The target is a HEAT repeat domain-containing protein from Actinomycetes.

Target sequence: MALGELGRSPDYRDRADAGHGLAGFAELQTAVGPLLGLVLDPDDTFVTRRTAEALLRRKDRVGLTVVASALAVAESHHSAWIHTAIVDVFSVFSDDRDHAIQLCEEMSRGADDRVALGARQLQEILAEIDPVLHPA

Starting nanobody sequence: QVQLVESGGGMVQPGGSLRLSCAASGFTGIIFGSSWVRRAPGKGPEWVSDIREDDGSTYYADSVKGRFTISRDNAKNTLYLQMNSLKPEDTALYYCVKRFFDGRRTGNSWGQGTQVTVSS

Predicted structure:
Amino acid sequence: MALGELGRSPDYRDRADAGHGLAGFAELQTAVGPLLGLVLDPDDTFVTRRTAEALLRRKDRVGLTVVASALAVAESHHSAWIHTAIVDVFSVFSDDRDHAIQLCEEMSRGADDRVALGARQLQEILAEIDPVLHPA
Amino acid sequence: QVQLVESGGGMVQPGGSLRLSCAASGFTGIIFGSSWVRRAPGKGPEWVSDIREDDGSTYYADSVKGRFTISRDNAKNTLYLQMNSLKPEDTALYYCVKRFFDGRRTGNSWGQGTQVTVSS
Repeated sequence: MALGELGRSPDYRDRADAGHGLAGFAELQTAVGPLLGLVLDPDDTFVTRRTAEALLRRKDRVGLTVVASALAVAESHHSAWIHTAIVDVFSVFSDDRDHAIQLCEEMSRGADDRVALGARQLQEILAEIDPVLHPA
Repeated sequence: QVQLVESGGGMVQPGGSLRLSCAASGFTGIIFGSSWVRRAPGKGPEWVSDIREDDGSTYYADSVKGRFTISRDNAKNTLYLQMNSLKPEDTALYYCVKRFFDGRRTGNSWGQGTQVTVSS
């Protein structure tokens, strides 16, 4: 089954499944455009949330870069659900949140202005999270 | 003020079962998740389990997978932890933690804890 075709389905559940699956291939340039479209899905914010969550659960620069790119141009309804995904992923373990902040700091100094803007927005959201657990 | 009251702790023999409850009241803001956290004597806190408020997704620490089950009764606003096949290393003070969002920051509300003791 082609994940790209699933990501263009009229059924939001199919598009959310495509976002989840494509997030695993986010290091491939051919996946980036489709992933951005799904994070900014025009028809259903469930697709936005599930795709953003899957990208964020990678816990790496690649996933954060795609989410930052989306957040930099998101309208309020998309940014609210991207914010929810960030909180869902980073609210339990302080190590995860702190690592993401470090990556966002690095990304904010990069050459891509859109990614840098989104990284600063991500960093602001992450800084407001009080994780449940801190290392001993 | 959010108030969290845990109950259901006690002394049990290895292999036994307990069901912990956490009754919540006084909510302000949006609860987006609930956790069980435990603290063994002389040790730091250890995350046990989490349940996501909106879709009910559950998550478990490796040390408890297959033995513990987190659940929620929305009608009673009560969180549960079913603990089966208990081991001496499960001995700890068990806390209910509610994770909330107040529009800007996340925060956590902790209960007082309920003691679980597993010994022969």

All structures and binding effects described here come from computation, not measurement.

The first variant carries F101G in CDR3 (numbering runs sequentially along each chain). Its predicted affinity is far lower than that of the starting nanobody, which is the template until a variant improves on it. F101 rests against target H83, and with glycine there the binder has no reliable modelled pose. Losing the ring probably removes packing surface and loosens the loop.

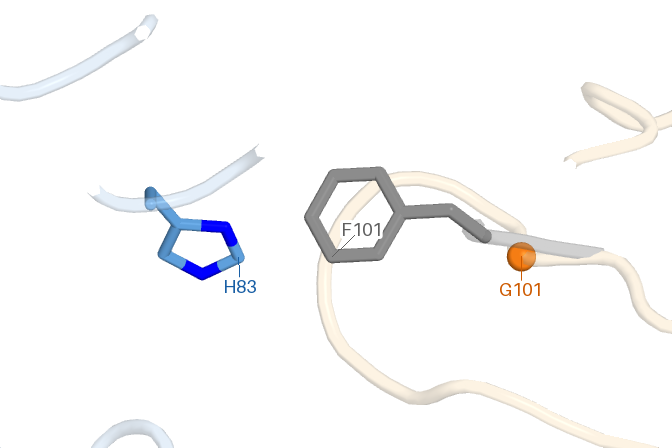
F101G beside target H83, with the old side chain in gray, the new residue in orange and the target in blue. Only one of the repeated predictions is pictured each time, with dashes for its possible hydrogen bonds; the text counts only contacts that most of the models share.

Computed binding strength for R99I, also in CDR3, seems lower than for the template. R99 hydrogen-bonds to target S91 and lies against target V132. The variant cannot be placed with confidence, perhaps because isoleucine's side chain cannot form that bond.

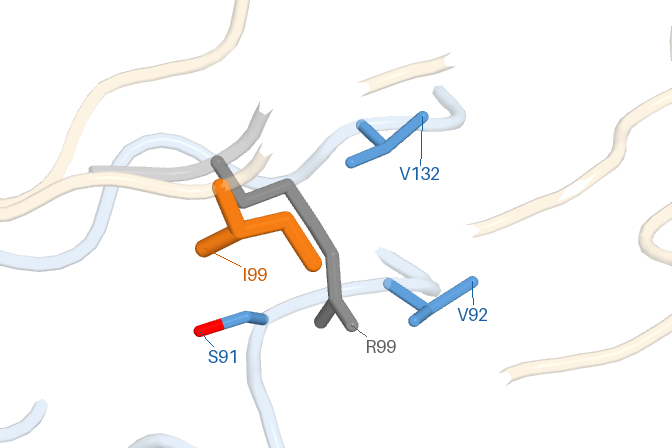
R99I near target S91, V92 and V132.

With R99Y in place, the binder is predicted to underperform the template by a wide margin. Its pose is uncertain. Tyrosine can donate a hydrogen bond, but its rigid ring may be unable to follow arginine's path past target V132 to S91.

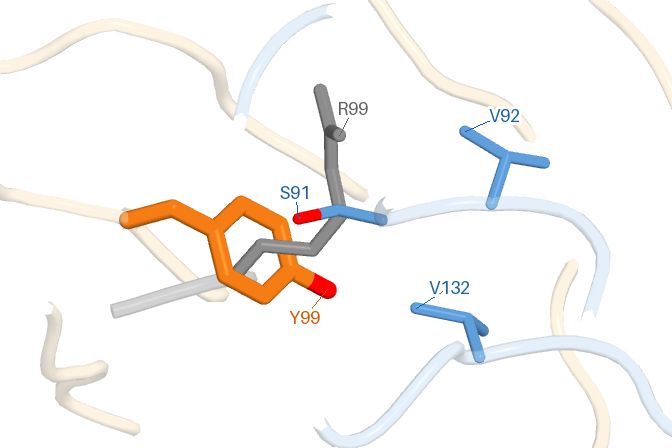
R99Y with target S91, V92 and V132.

Versus the template, the R99K variant is expected to be much the weaker binder. Lysine keeps the positive charge, yet no clear pose emerges. Charge alone therefore seems insufficient, and the bond to target S91 may need arginine's reach and branched tip.

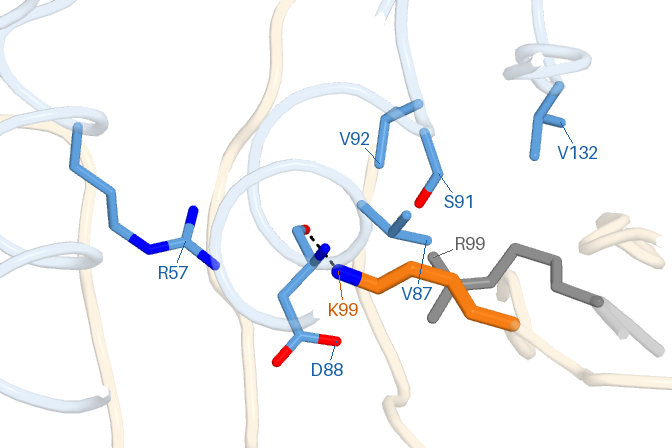
R99K amid target residues including D88, S91 and V132.

For F32Y in CDR1, the computed outcome against the template is negative for binding. F32 sits on target V87 and S91, whereas the variant has no dependable placement. The added hydroxyl may crowd this spot or be costly to bury.

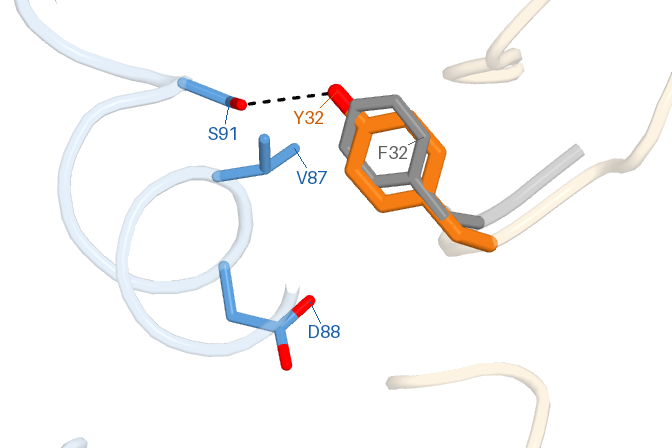
F32Y near target V87, D88 and S91.

The S35P variant, also in CDR1, has lower predicted affinity than the template. S35 makes no consistent contact with the target and the variant's pose is unresolved, so contacts do not explain the loss. Proline might distort the strand that supports neighbouring interface residues.

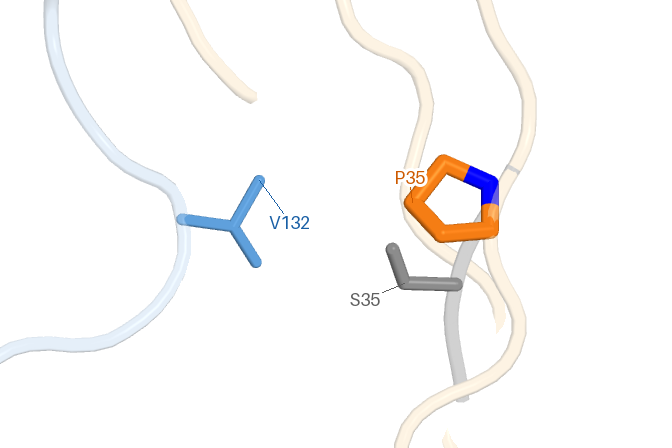
S35P with target V132.

Modelled binding strength for G107D in CDR3 seems higher than for the template. G107 only grazes target D130, and aspartate puts a like charge beside it, which would not explain a gain. Elsewhere, binder F101 picks up packing on target V87 as binder T106 loses it, and binder R105 gives up its salt bridge to target E128. Replacing a flexible glycine may settle the loop into a more useful shape. G107D is carried forward in the template.

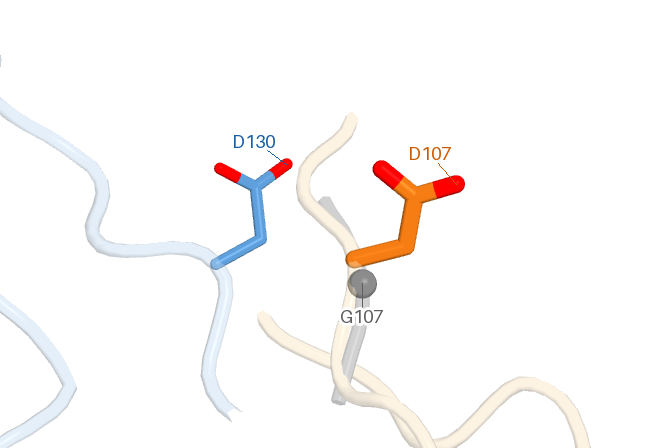
G107D beside target D130.

With D50E in CDR2, the binder falls far short of the new template in the prediction. D50 just brushes target V92, and the glutamate variant has no well-defined pose. Since the charge is unchanged, there may simply be no room for a longer side chain.

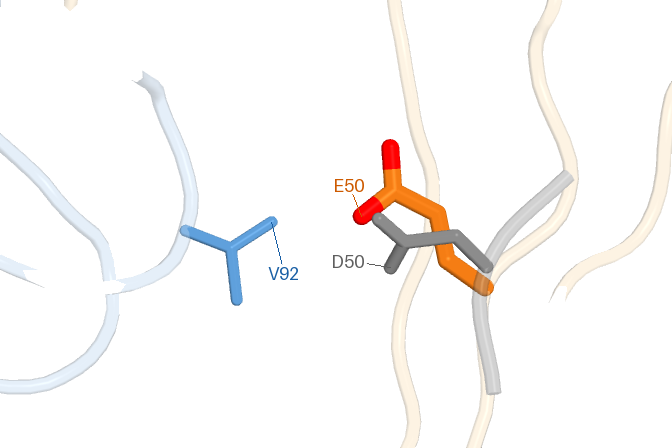
D50E beside target V92.

Versus the template, R99L is predicted to give a much weaker binder. Leucine could in principle pack against target V132, but it cannot replace the hydrogen bond to target S91, and its placement is unreliable. As with isoleucine, a purely hydrophobic side chain appears inadequate.

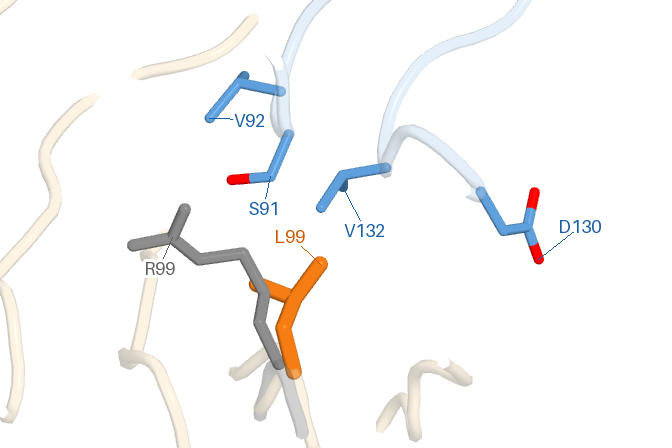
R99L laid onto the template's pose, near target S91, V92, D130 and V132.

For R52G in CDR2, the computed outcome against the template is strongly negative. R52 forms salt bridges with target E53 and D88 and packs against target R49 and D88, although it lies close to the positive charges of target R49 and R57. Glycine yields no trustworthy pose, plausibly because it leaves this space unfilled.

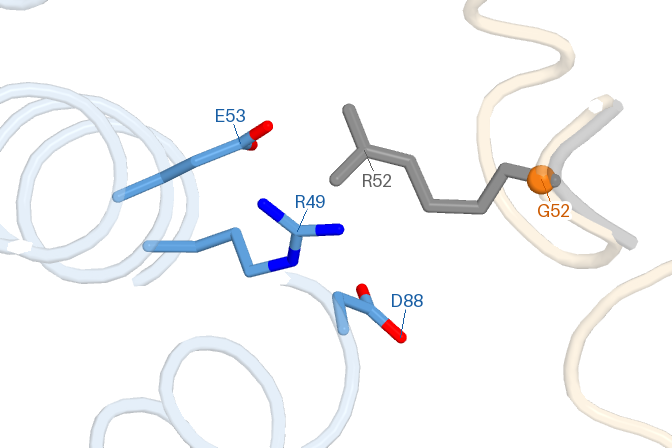
R52G with target R49, E53 and D88.

The F101H variant's predicted affinity is lower than the template's. Histidine trades the packing on target V87 for a hydrogen bond to target E128, while binder R52 stops packing against target R49. The new polar bond apparently does not repay the lost hydrophobic contact.

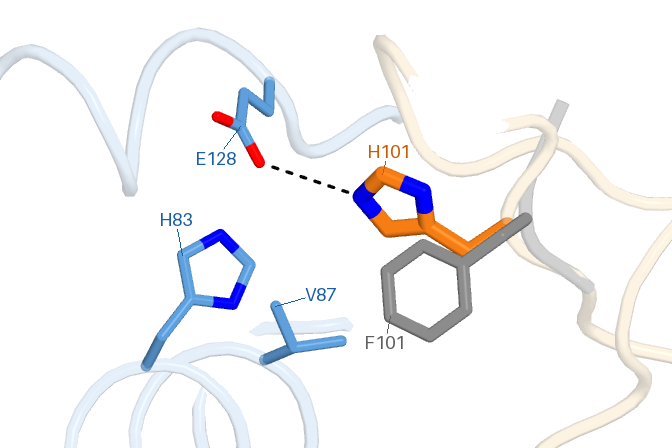
F101H near target H83, V87 and E128.

Computed binding strength for T106R in CDR3 seems far lower than for the template. T106 packs against target I129, shares a backbone-to-backbone hydrogen bond with target E128 and bonds to the backbone of target D130. The variant lacks a convincing pose, suggesting that arginine is too bulky for such close pairing of the chains.

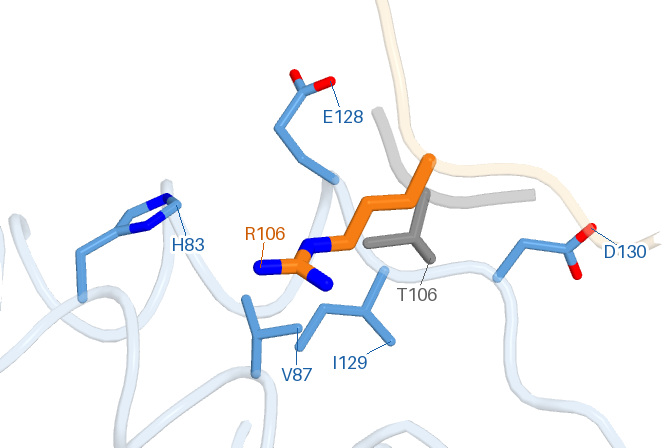
T106R laid onto the template's pose, near target residues including E128, I129 and D130.

With N108G in CDR3, the binder is modelled to underperform the template severely. N108 hydrogen-bonds to the backbone of target D130 and P131 and rests on target V132, whereas glycine merely skims V132. The binder also shifts: its V37 and P45 meet target F93, its W47 moves from target V92 to R57, and its F32 and P45 lose target S91 and L133, respectively. The asparagine's bonds probably help hold the whole interface in register.

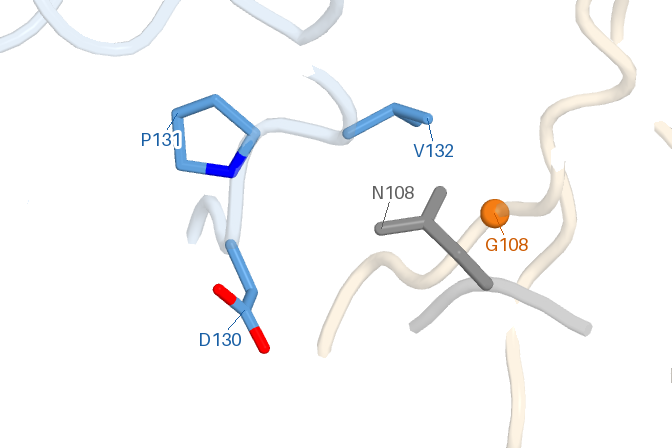
N108G beside target D130, P131 and V132.

Versus the template, the R52Y variant is expected to be the stronger binder. Tyrosine gives up the salt bridges to target E53 and D88, but it still packs on D88 and now hydrogen-bonds to that residue's backbone. Binder D54 gains packing on target T84, though binder D54 and D55 now sit near the like charges of target D88 and E53, respectively. Taken with the glycine result, this suggests that the position needs bulk, and that a neutral ring supplies it without repelling target R49 and R57. R52Y joins G107D in the template.

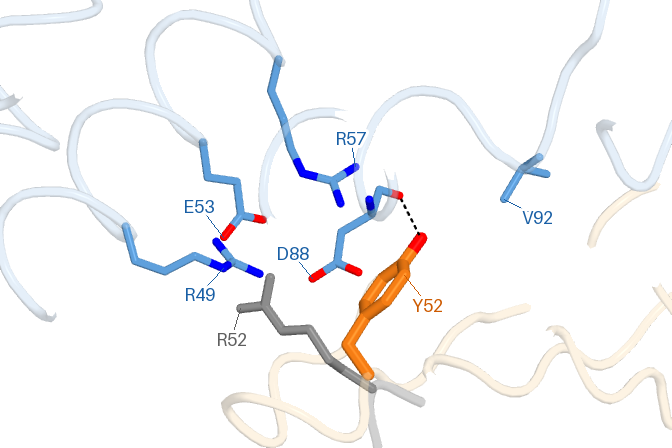
R52Y amid target R49, E53, R57, D88 and V92.

For R99T, the computed outcome against this template is sharply negative. No firm pose is found. Threonine has a hydroxyl, but it is probably too short to reach target S91 and cover target V132 as arginine does.

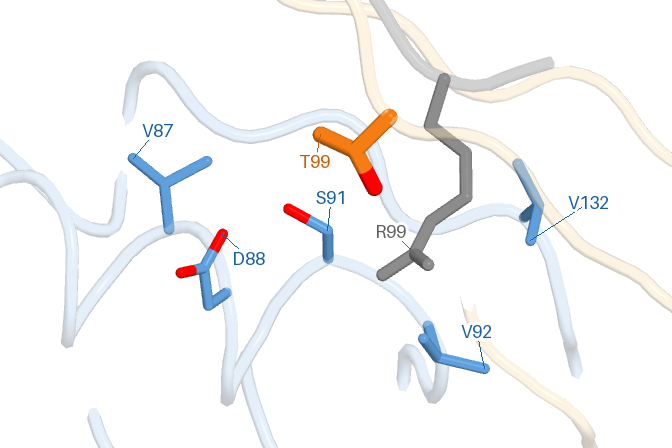
R99T near target residues including S91, V92 and V132.

The D55T variant, in CDR2, has higher predicted affinity than the template. D55 forms a salt bridge with target R49 but also lies near the negative charge of target E53. Threonine packs against R49 instead, and binder D54 loses its contact with target T84. Relief from repulsion likely outweighs the lost salt bridge, and D55T is kept.

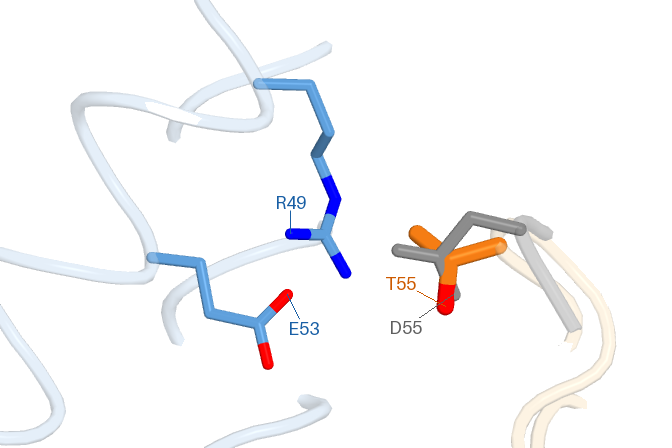
D55T beside target R49 and E53.

The best design overall combines R52Y, D55T and G107D. It has a confidently modelled interface and is predicted to bind far better than the starting nanobody.

Final sequence: QVQLVESGGGMVQPGGSLRLSCAASGFTGIIFGSSWVRRAPGKGPEWVSDIYEDTGSTYYADSVKGRFTISRDNAKNTLYLQMNSLKPEDTALYYCVKRFFDGRRTDNSWGQGTQVTVSS

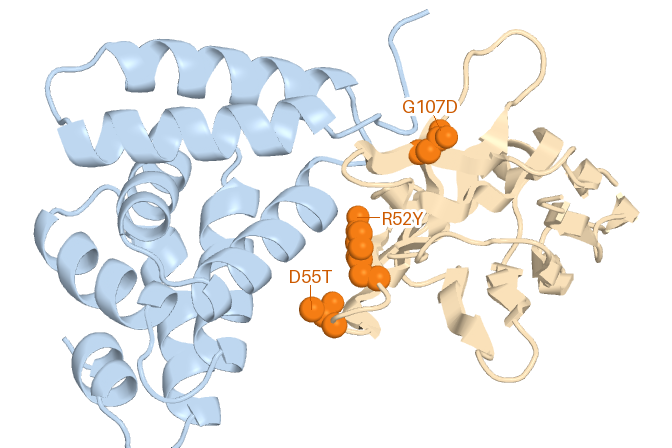
The final complex, with the target in pale blue, the binder in pale orange and the side chains from R52Y, D55T and G107D as orange spheres.

Against this target, the predictions favor a CDR3 that lies closely along target residues E128 to V132. Binder T106 and N108 supply compact polar residues that bond to the target's backbone, while binder R99 spans target S91 and V132 and outranks every replacement tried. At binder position 107, aspartate is preferred to glycine, possibly for the loop's shape.

They also favor hydrophobic cover around that core. Phenylalanines at binder positions 32 and 101 sit on target V87, binder W47 covers target V92 and F93, and binder V37, P45, V97 and W110 gather around target V132 and L133.

Where the target mixes charges, at R49, E53, R57 and D88, a side chain that attracts one neighbour can repel another. Here the predictions prefer neutral residues that pack, tyrosine at binder position 52 and threonine at 55, while binder D54 keeps its salt bridge to target R49. They disfavor glycine at binder positions 52, 101 and 108, more polar rings at 32 and 101, longer side chains at 50 and 106, and proline at 35.